Target, large ribosomal subunit protein uL29 from Pseudomonadota: MKASELRGKDAAGLNQELSELLKAQFSLRMQKATQQLQNTSQLKKVRKDIARVQTVLTQKANAK

Starting antibody Fv, numbered sequentially along each chain: VH: QVQLQQPGAELVMPGASVKLSCKASGYTFTGYFMHWVKQRPGEGLEWIGEIFPVAGLKNDNQKFKGKATLTVDKSSSTAYMQLSSLTSEDSAVYYCARADNDDYEIITMVYWGQGTSVTVSS VL: DIQMTQSPSSLSASLGGKVTITCKASQDIDKELAWYQHKPGKGPRLLIHYSSKLQPGIPSRFSGSGSGRDYSFSISNLEPVDIATYYCLQVFGDDTFGAGTKLELK

Everything said here about structure and binding comes from computational prediction, not measurement.

## Round 1

Light D94P was classified as affinity-reducing in the prediction. Asp94, in CDR-L3, had only grazed target Lys44 and Arg47, and the mutant had no reliable pose. Proline removed a negative charge near two basic residues and may also have constrained the loop.

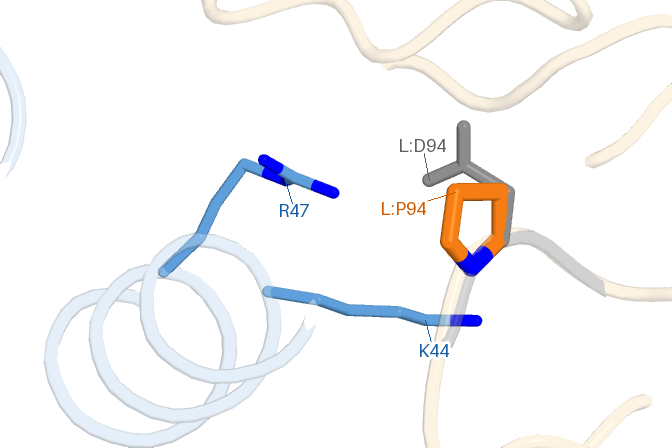
Light D94P overlaid on the template pose near target Lys44 and Arg47, with the old side chain gray, the new one orange and target residues blue. Throughout, dashed lines are the polar contacts of just the one model drawn; some don't hold up in repeat predictions, and the text doesn't count them.

## Round 2

The light D94Q mutation compromised predicted affinity. Again no dependable pose emerged. Glutamine lacks proline's backbone restriction, so the shared loss of charge near target Lys44 and Arg47 was the simpler explanation for both results.

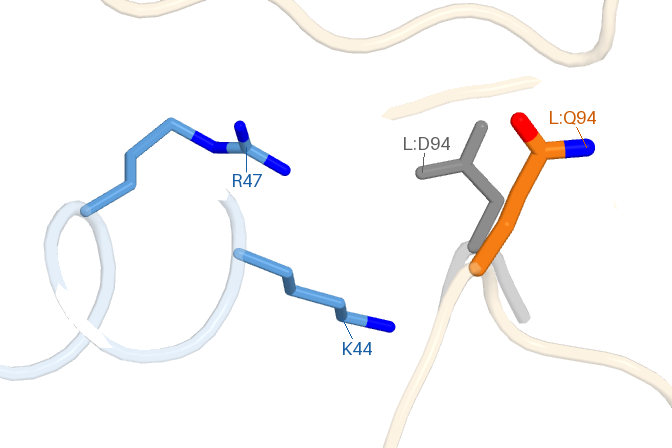
Light D94Q beside target Lys44 and Arg47.

## Round 3

Predicted binding with heavy N59Y held about level. Tyrosine kept this CDR-H2 position against target Arg47 and added a hydrogen bond to target Gln25, while heavy Asn101 lost its bond to target Thr55. The changes may have cancelled, and the template kept Asn59.

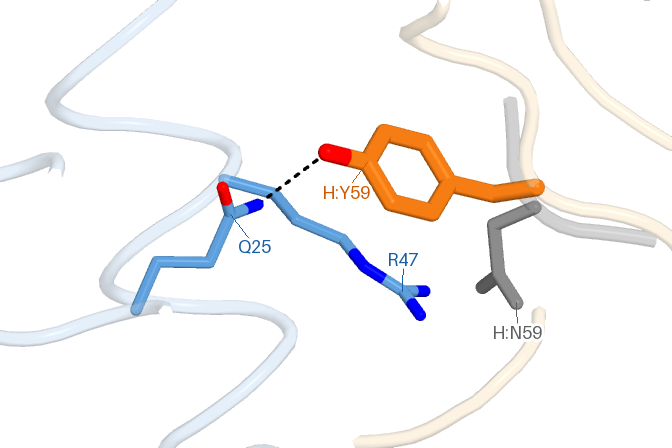
Heavy N59Y with target Gln25 and Arg47.

## Round 4

Relative to the template, heavy Y32G made a poorer predicted binder. Tyr32, in CDR-H1, had rested on target Thr55 and hydrogen-bonded to Gln59. Glycine could do neither and may have loosened the loop; the mutant could not be placed with confidence.

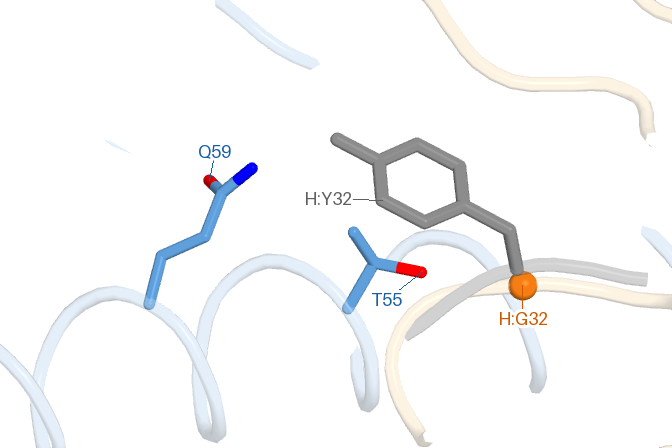
Heavy Y32G overlaid on the template pose near target Thr55 and Gln59.

## Round 5

Heavy Y104E was classified as affinity-enhancing in the model. The CDR-H3 tyrosine had merely brushed target Arg52. Glutamate packed against target Ser4, hydrogen-bonded to its side chain and backbone, and formed a salt bridge with Arg7. Heavy Glu50 also gained a bridge to target Lys44. An acid apparently suited the target's basic N-terminal region, and this mutant became the template.

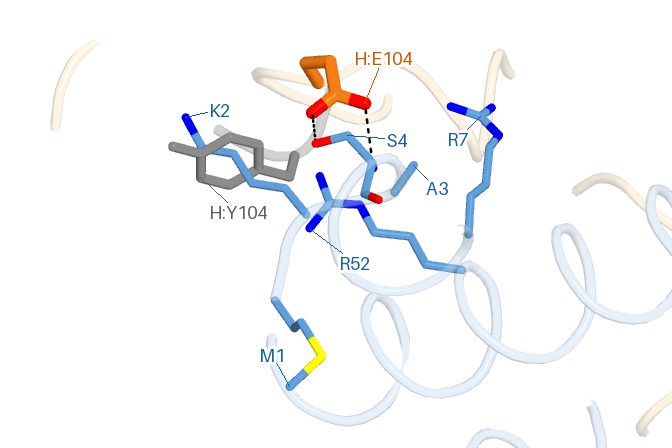
Heavy Y104E with target residues including Ser4, Arg7 and Arg52.

## Round 6

The heavy A55S mutation severely compromised predicted affinity. Ala55, in CDR-H2, had scarcely reached target Gln54, yet serine left no reliable pose. The contacts did not explain so large a loss.

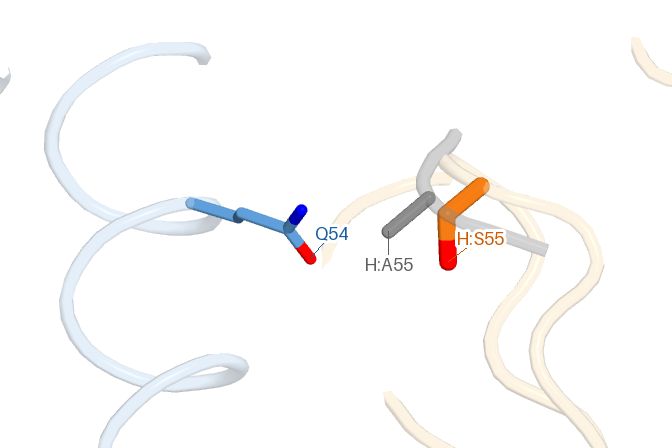
Heavy A55S beside target Gln54.

## Round 7

Computed binding with heavy N101L/D103Q/E104R/I106D stayed about the same. Leu101 traded the hydrogen bond to target Thr55 for packing on Lys48 and Arg52. Gln103 made only glancing contacts, and Arg104 gave up the links to target Ser4 and Arg7, but Asp106 formed a salt bridge with target Arg52.

The pose shifted, drawing heavy Thr28 and Tyr32 away from their packing on the target's C-terminal helix while adding light-chain contacts at target Asn39 and Lys44. Gains seemed to offset losses, and the template stood.

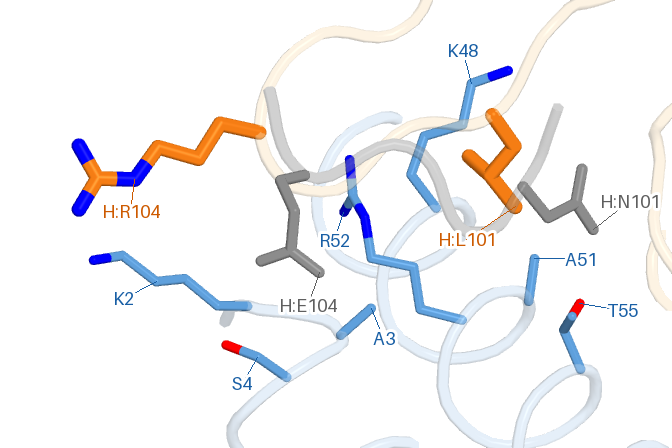
Heavy N101L/E104R with target residues including Ser4, Lys48, Arg52 and Thr55.

## Round 8

Heavy F33K/L57V/N59S/D102L made a far poorer predicted binder than the template, with no trustworthy pose. Phe33, Leu57 and Asn59 had all packed on target Arg47, and Asp102 had paired with target Arg7. Shortening two side chains, removing an acid and placing lysine beside arginine could each have contributed.

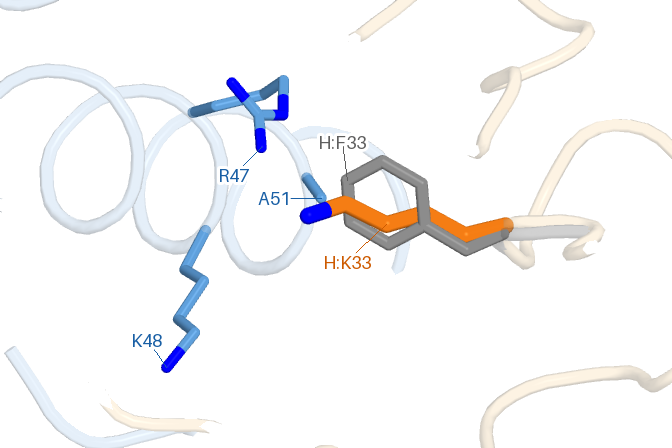
Heavy F33K overlaid on the template pose near target Arg47, Lys48 and Ala51.

## Round 9

Heavy V54L/D102E with light F92H/G93S was classified as strongly affinity-enhancing in the prediction. Heavy Leu54 still packed on target Gln54, and light His92 on target Ser41. Heavy Glu102 kept the salt bridge to target Arg7 and exchanged contacts with Thr55 and Gln59 for a backbone-to-backbone hydrogen bond with Ala3. Light Ser93 hydrogen-bonded to target Thr40 and, through its backbone, to Lys44, where glycine had made little contact in the template.

The pose shifted: heavy Phe33 gained packing and heavy Glu50 a salt bridge at target Lys48, while heavy Thr28 lost target Thr58 and Asn62, and heavy Tyr32 left target Thr55. A closer fit around the basic patch may have outweighed these losses, though no single mutation could be credited. All four entered the template.

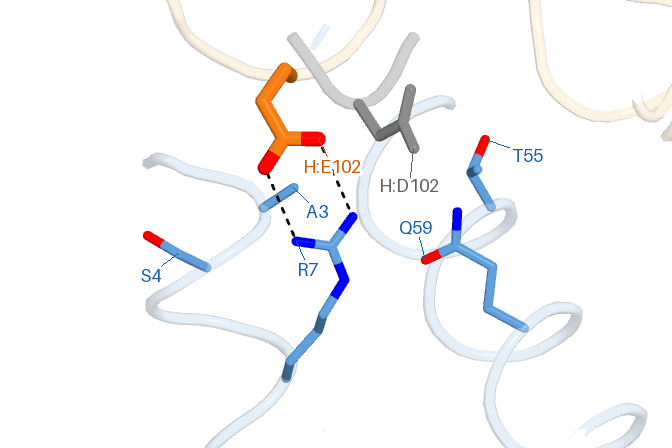
Heavy D102E with target Ala3, Ser4, Arg7, Thr55 and Gln59.

## Round 10

The heavy F52R/L57F/D103Q mutations sharply reduced predicted affinity, leaving the pose uncertain. Phe52 had covered target Ala51 and Gln54, and Leu57 had lain on Arg47, Ile50 and Ala51; Asp103 was peripheral. Positive charge and extra bulk may have fitted poorly over this partly nonpolar patch.

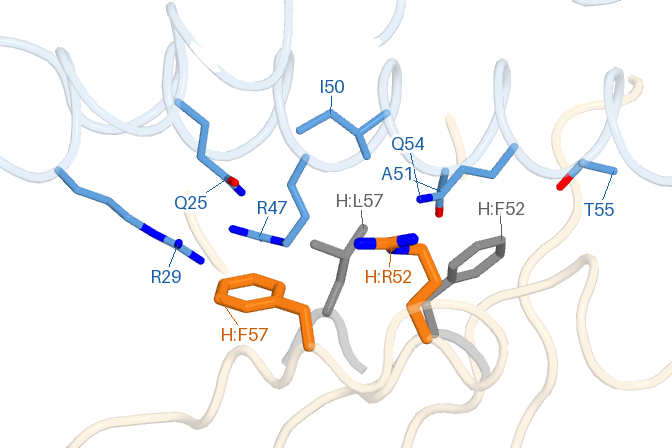
Heavy F52R/L57F overlaid on the template pose near target Arg47, Ile50, Ala51 and Gln54.

## Round 11

Modelled binding with heavy F33D/F52I/L57W and light S93Y worsened greatly. Heavy Asp33 lost the ring's packing on target Arg47 and Lys48 and hardly reached Ala51. Heavy Ile52 moved from target Ala51 and Gln54 to Arg47, and heavy Trp57 left its patch for target Leu22. Light Tyr93 packed on target Ser41 but lost the bond to Thr40. Uncovering target Ala51 probably mattered, and a new acid did not rescue the combination.

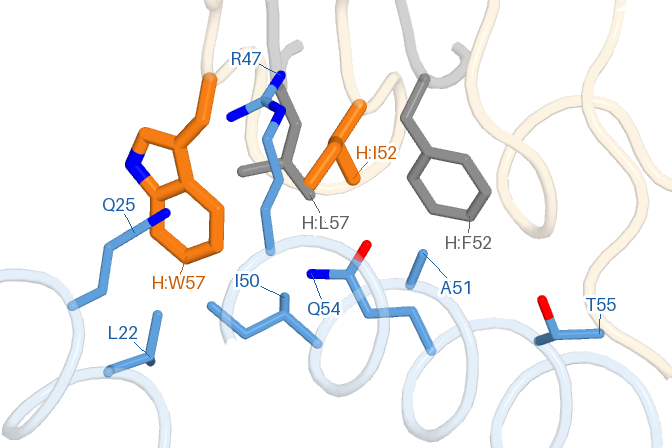
Heavy L57W/F52I with target residues including Leu22, Arg47, Ala51 and Gln54.

## Round 12

Relative to the template, heavy G31E/L57M/I106T made a better predicted binder. Gly31 had offered a backbone hydrogen bond to target Thr55; Glu31 packed on Thr55 and Gln59 and hydrogen-bonded to the latter. Flexible Met57 kept target Arg47 and Ile50 but released Ala51, and position 106 had no lasting contact before or after.

Heavy Asn101 exchanged its bond to target Thr55 for bonds to Arg52 and the Lys48 backbone. The added polar contacts plausibly helped, although the mutations were not separated. All three joined the template.

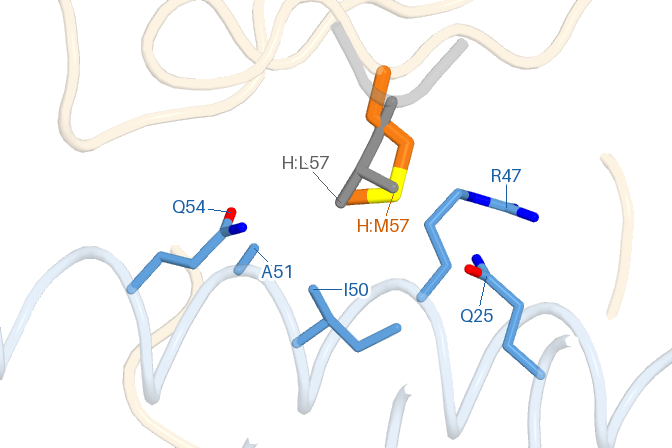
Heavy L57M with target residues including Arg47, Ile50 and Ala51.

## Round 13

Heavy E50Q/F52Q/M57L/D103E was classified as strongly affinity-reducing in the model, which found no convincing pose. Glu50 had bridged target Arg47 and Lys48, Phe52 had covered Ala51, and Asp103 had contacted Lys2 and Arg52. Leucine had served at position 57 before, so the lost charge and ring were likelier causes.

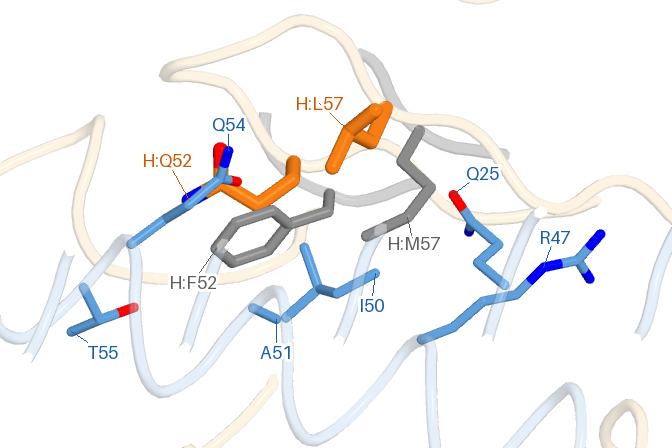
Heavy M57L/F52Q with target residues including Arg47, Ile50, Ala51 and Gln54.

## Round 14

The heavy E50I mutation alone severely compromised predicted affinity and left no reliable pose. Isoleucine could not replace the salt bridges to target Arg47 and Lys48. Together with the glutamine variant, this suggested that the position needed its negative charge.

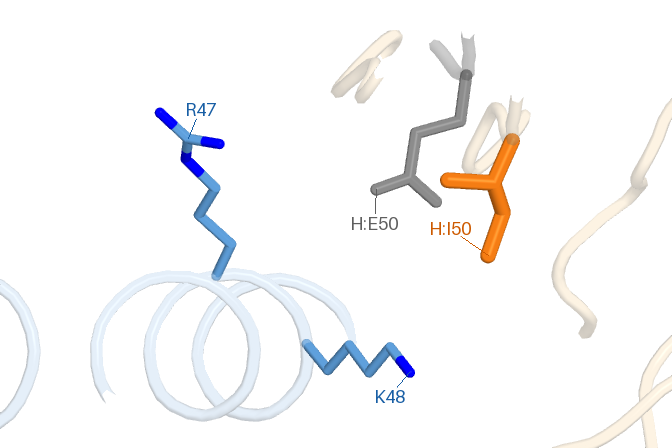
Heavy E50I beside target Arg47 and Lys48.

## Round 15

Predicted binding with light H92N/S93T/D95E worsened. Asn92 only skimmed target Ser41, where histidine had packed. Thr93 took up that packing but lost the hydrogen bonds to target Thr40 and Lys44, while Glu95 preserved the Lys44 salt bridge. Light Asp94 gained a bridge to target Arg47, but heavy Asn101 lost its bond to the target Lys48 backbone. The missing hydrogen bonds may have tipped the balance.

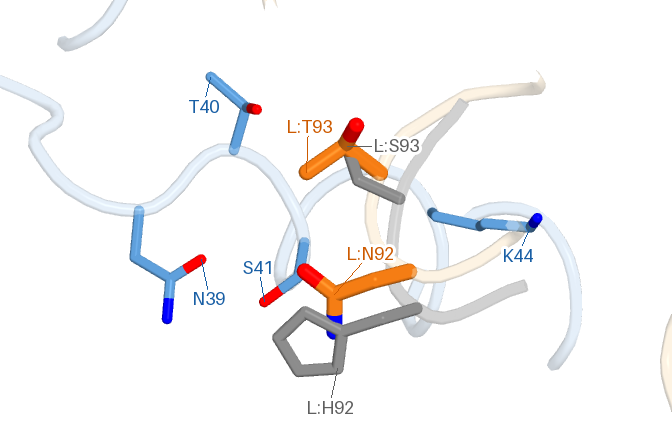
Light S93T/H92N with target Asn39, Thr40, Ser41 and Lys44.

## Round 16

Heavy F33I/E50I/L54F with light S93K made a much poorer predicted binder than the template, without a credible pose. E50I had been as damaging alone, so little could be learned about removing the heavy Phe33 ring, enlarging heavy Leu54, or putting lysine near target Lys44.

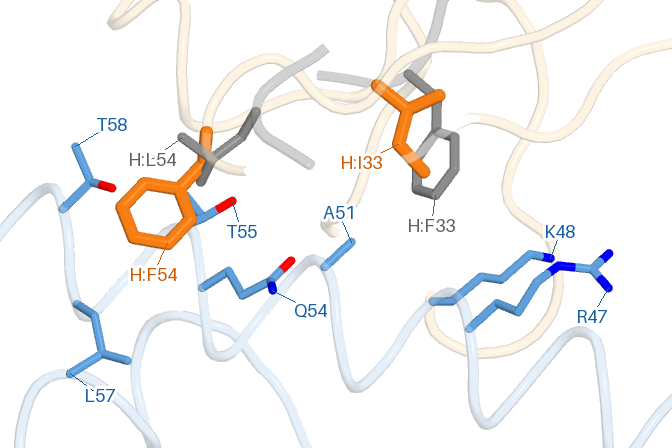
Heavy L54F/F33I with target residues including Arg47, Lys48, Ala51 and Gln54.

## Round 17

Heavy F33L/A55K/N101K was classified as strongly affinity-reducing in the prediction, with no settled pose. Phe33 had packed on target Arg47, Lys48 and Ala51, and Asn101 had hydrogen-bonded to Lys48 and Arg52. Two added lysines may have been repelled by this basic face, but position 55 had already proved sensitive to uncharged serine.

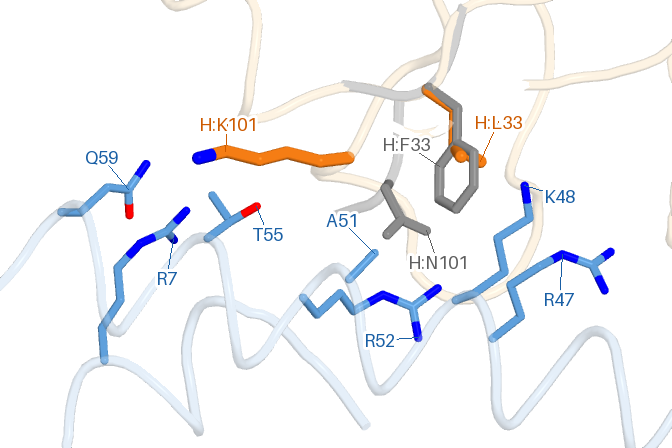
Heavy N101K/F33L overlaid on the template pose near target Arg47, Lys48, Ala51 and Arg52.

## Round 18

The heavy L54S/N101F/E102A/D103K mutations greatly weakened predicted affinity. Ser54 hardly reached target Gln54, and Phe101 packed on target Ala51 and Arg52 without asparagine's hydrogen bonds. Ala102 lost target Ala3 and Arg7, and Lys103 lost Lys2 and Arg52. Stripping two acids and several hydrogen bonds from CDR-H3 probably outweighed a new bridge from light Asp94 to target Arg47.

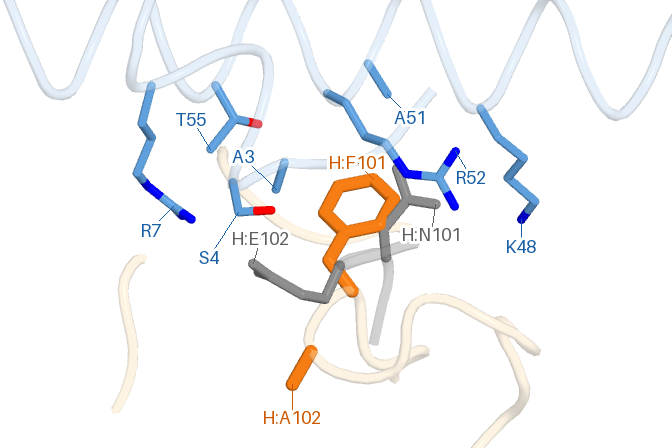
Heavy N101F/E102A with target residues including Ala3, Arg7, Lys48 and Arg52.

## What the predictions favored

The round 12 template was best overall, with a confidently modelled interface and far better predicted binding than the start. It carried heavy G31E/V54L/L57M/D102E/Y104E/I106T and light F92H/G93S.

Final sequence: VH: QVQLQQPGAELVMPGASVKLSCKASGYTFTEYFMHWVKQRPGEGLEWIGEIFPLAGMKNDNQKFKGKATLTVDKSSSTAYMQLSSLTSEDSAVYYCARADNEDEETITMVYWGQGTSVTVSS VL: DIQMTQSPSSLSASLGGKVTITCKASQDIDKELAWYQHKPGKGPRLLIHYSSKLQPGIPSRFSGSGSGRDYSFSISNLEPVDIATYYCLQVHSDDTFGAGTKLELK

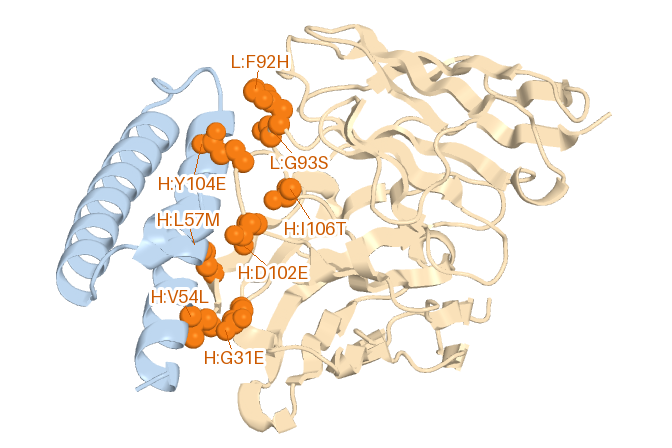
The final complex, with the target pale blue, the binder pale orange and side chains changed from the start as orange spheres.

The predictions favored acids facing the target's basic residues: heavy Glu50 at Arg47 and Lys48, heavy Glu102 at Arg7, light Asp95 at Lys44, and light Asp94 nearby. Heavy Glu104 was less clear-cut, having helped when introduced but ending near the like charge of target Asp49.

Around target Arg47, Ile50, Ala51 and Gln54, the better designs kept aromatic rings at heavy 33 and 52 and medium-sized nonpolar side chains at heavy 54 and 57. Hydrogen-bonding residues completed the interface: heavy Asn101 at target Lys48 and Arg52, heavy Glu31 at target Gln59, and light Ser93 at target Thr40, with light His92 packed on target Ser41. Most of these preferences were inferred from combined mutations.

Single mutations argued against removing the charge at heavy 50 or light 94, replacing heavy Ala55, or cutting heavy Tyr32 to glycine, at least in the starting pose. Combinations that added lysine or arginine, replaced the central phenylalanines or put a large ring at heavy 57 never improved predicted binding.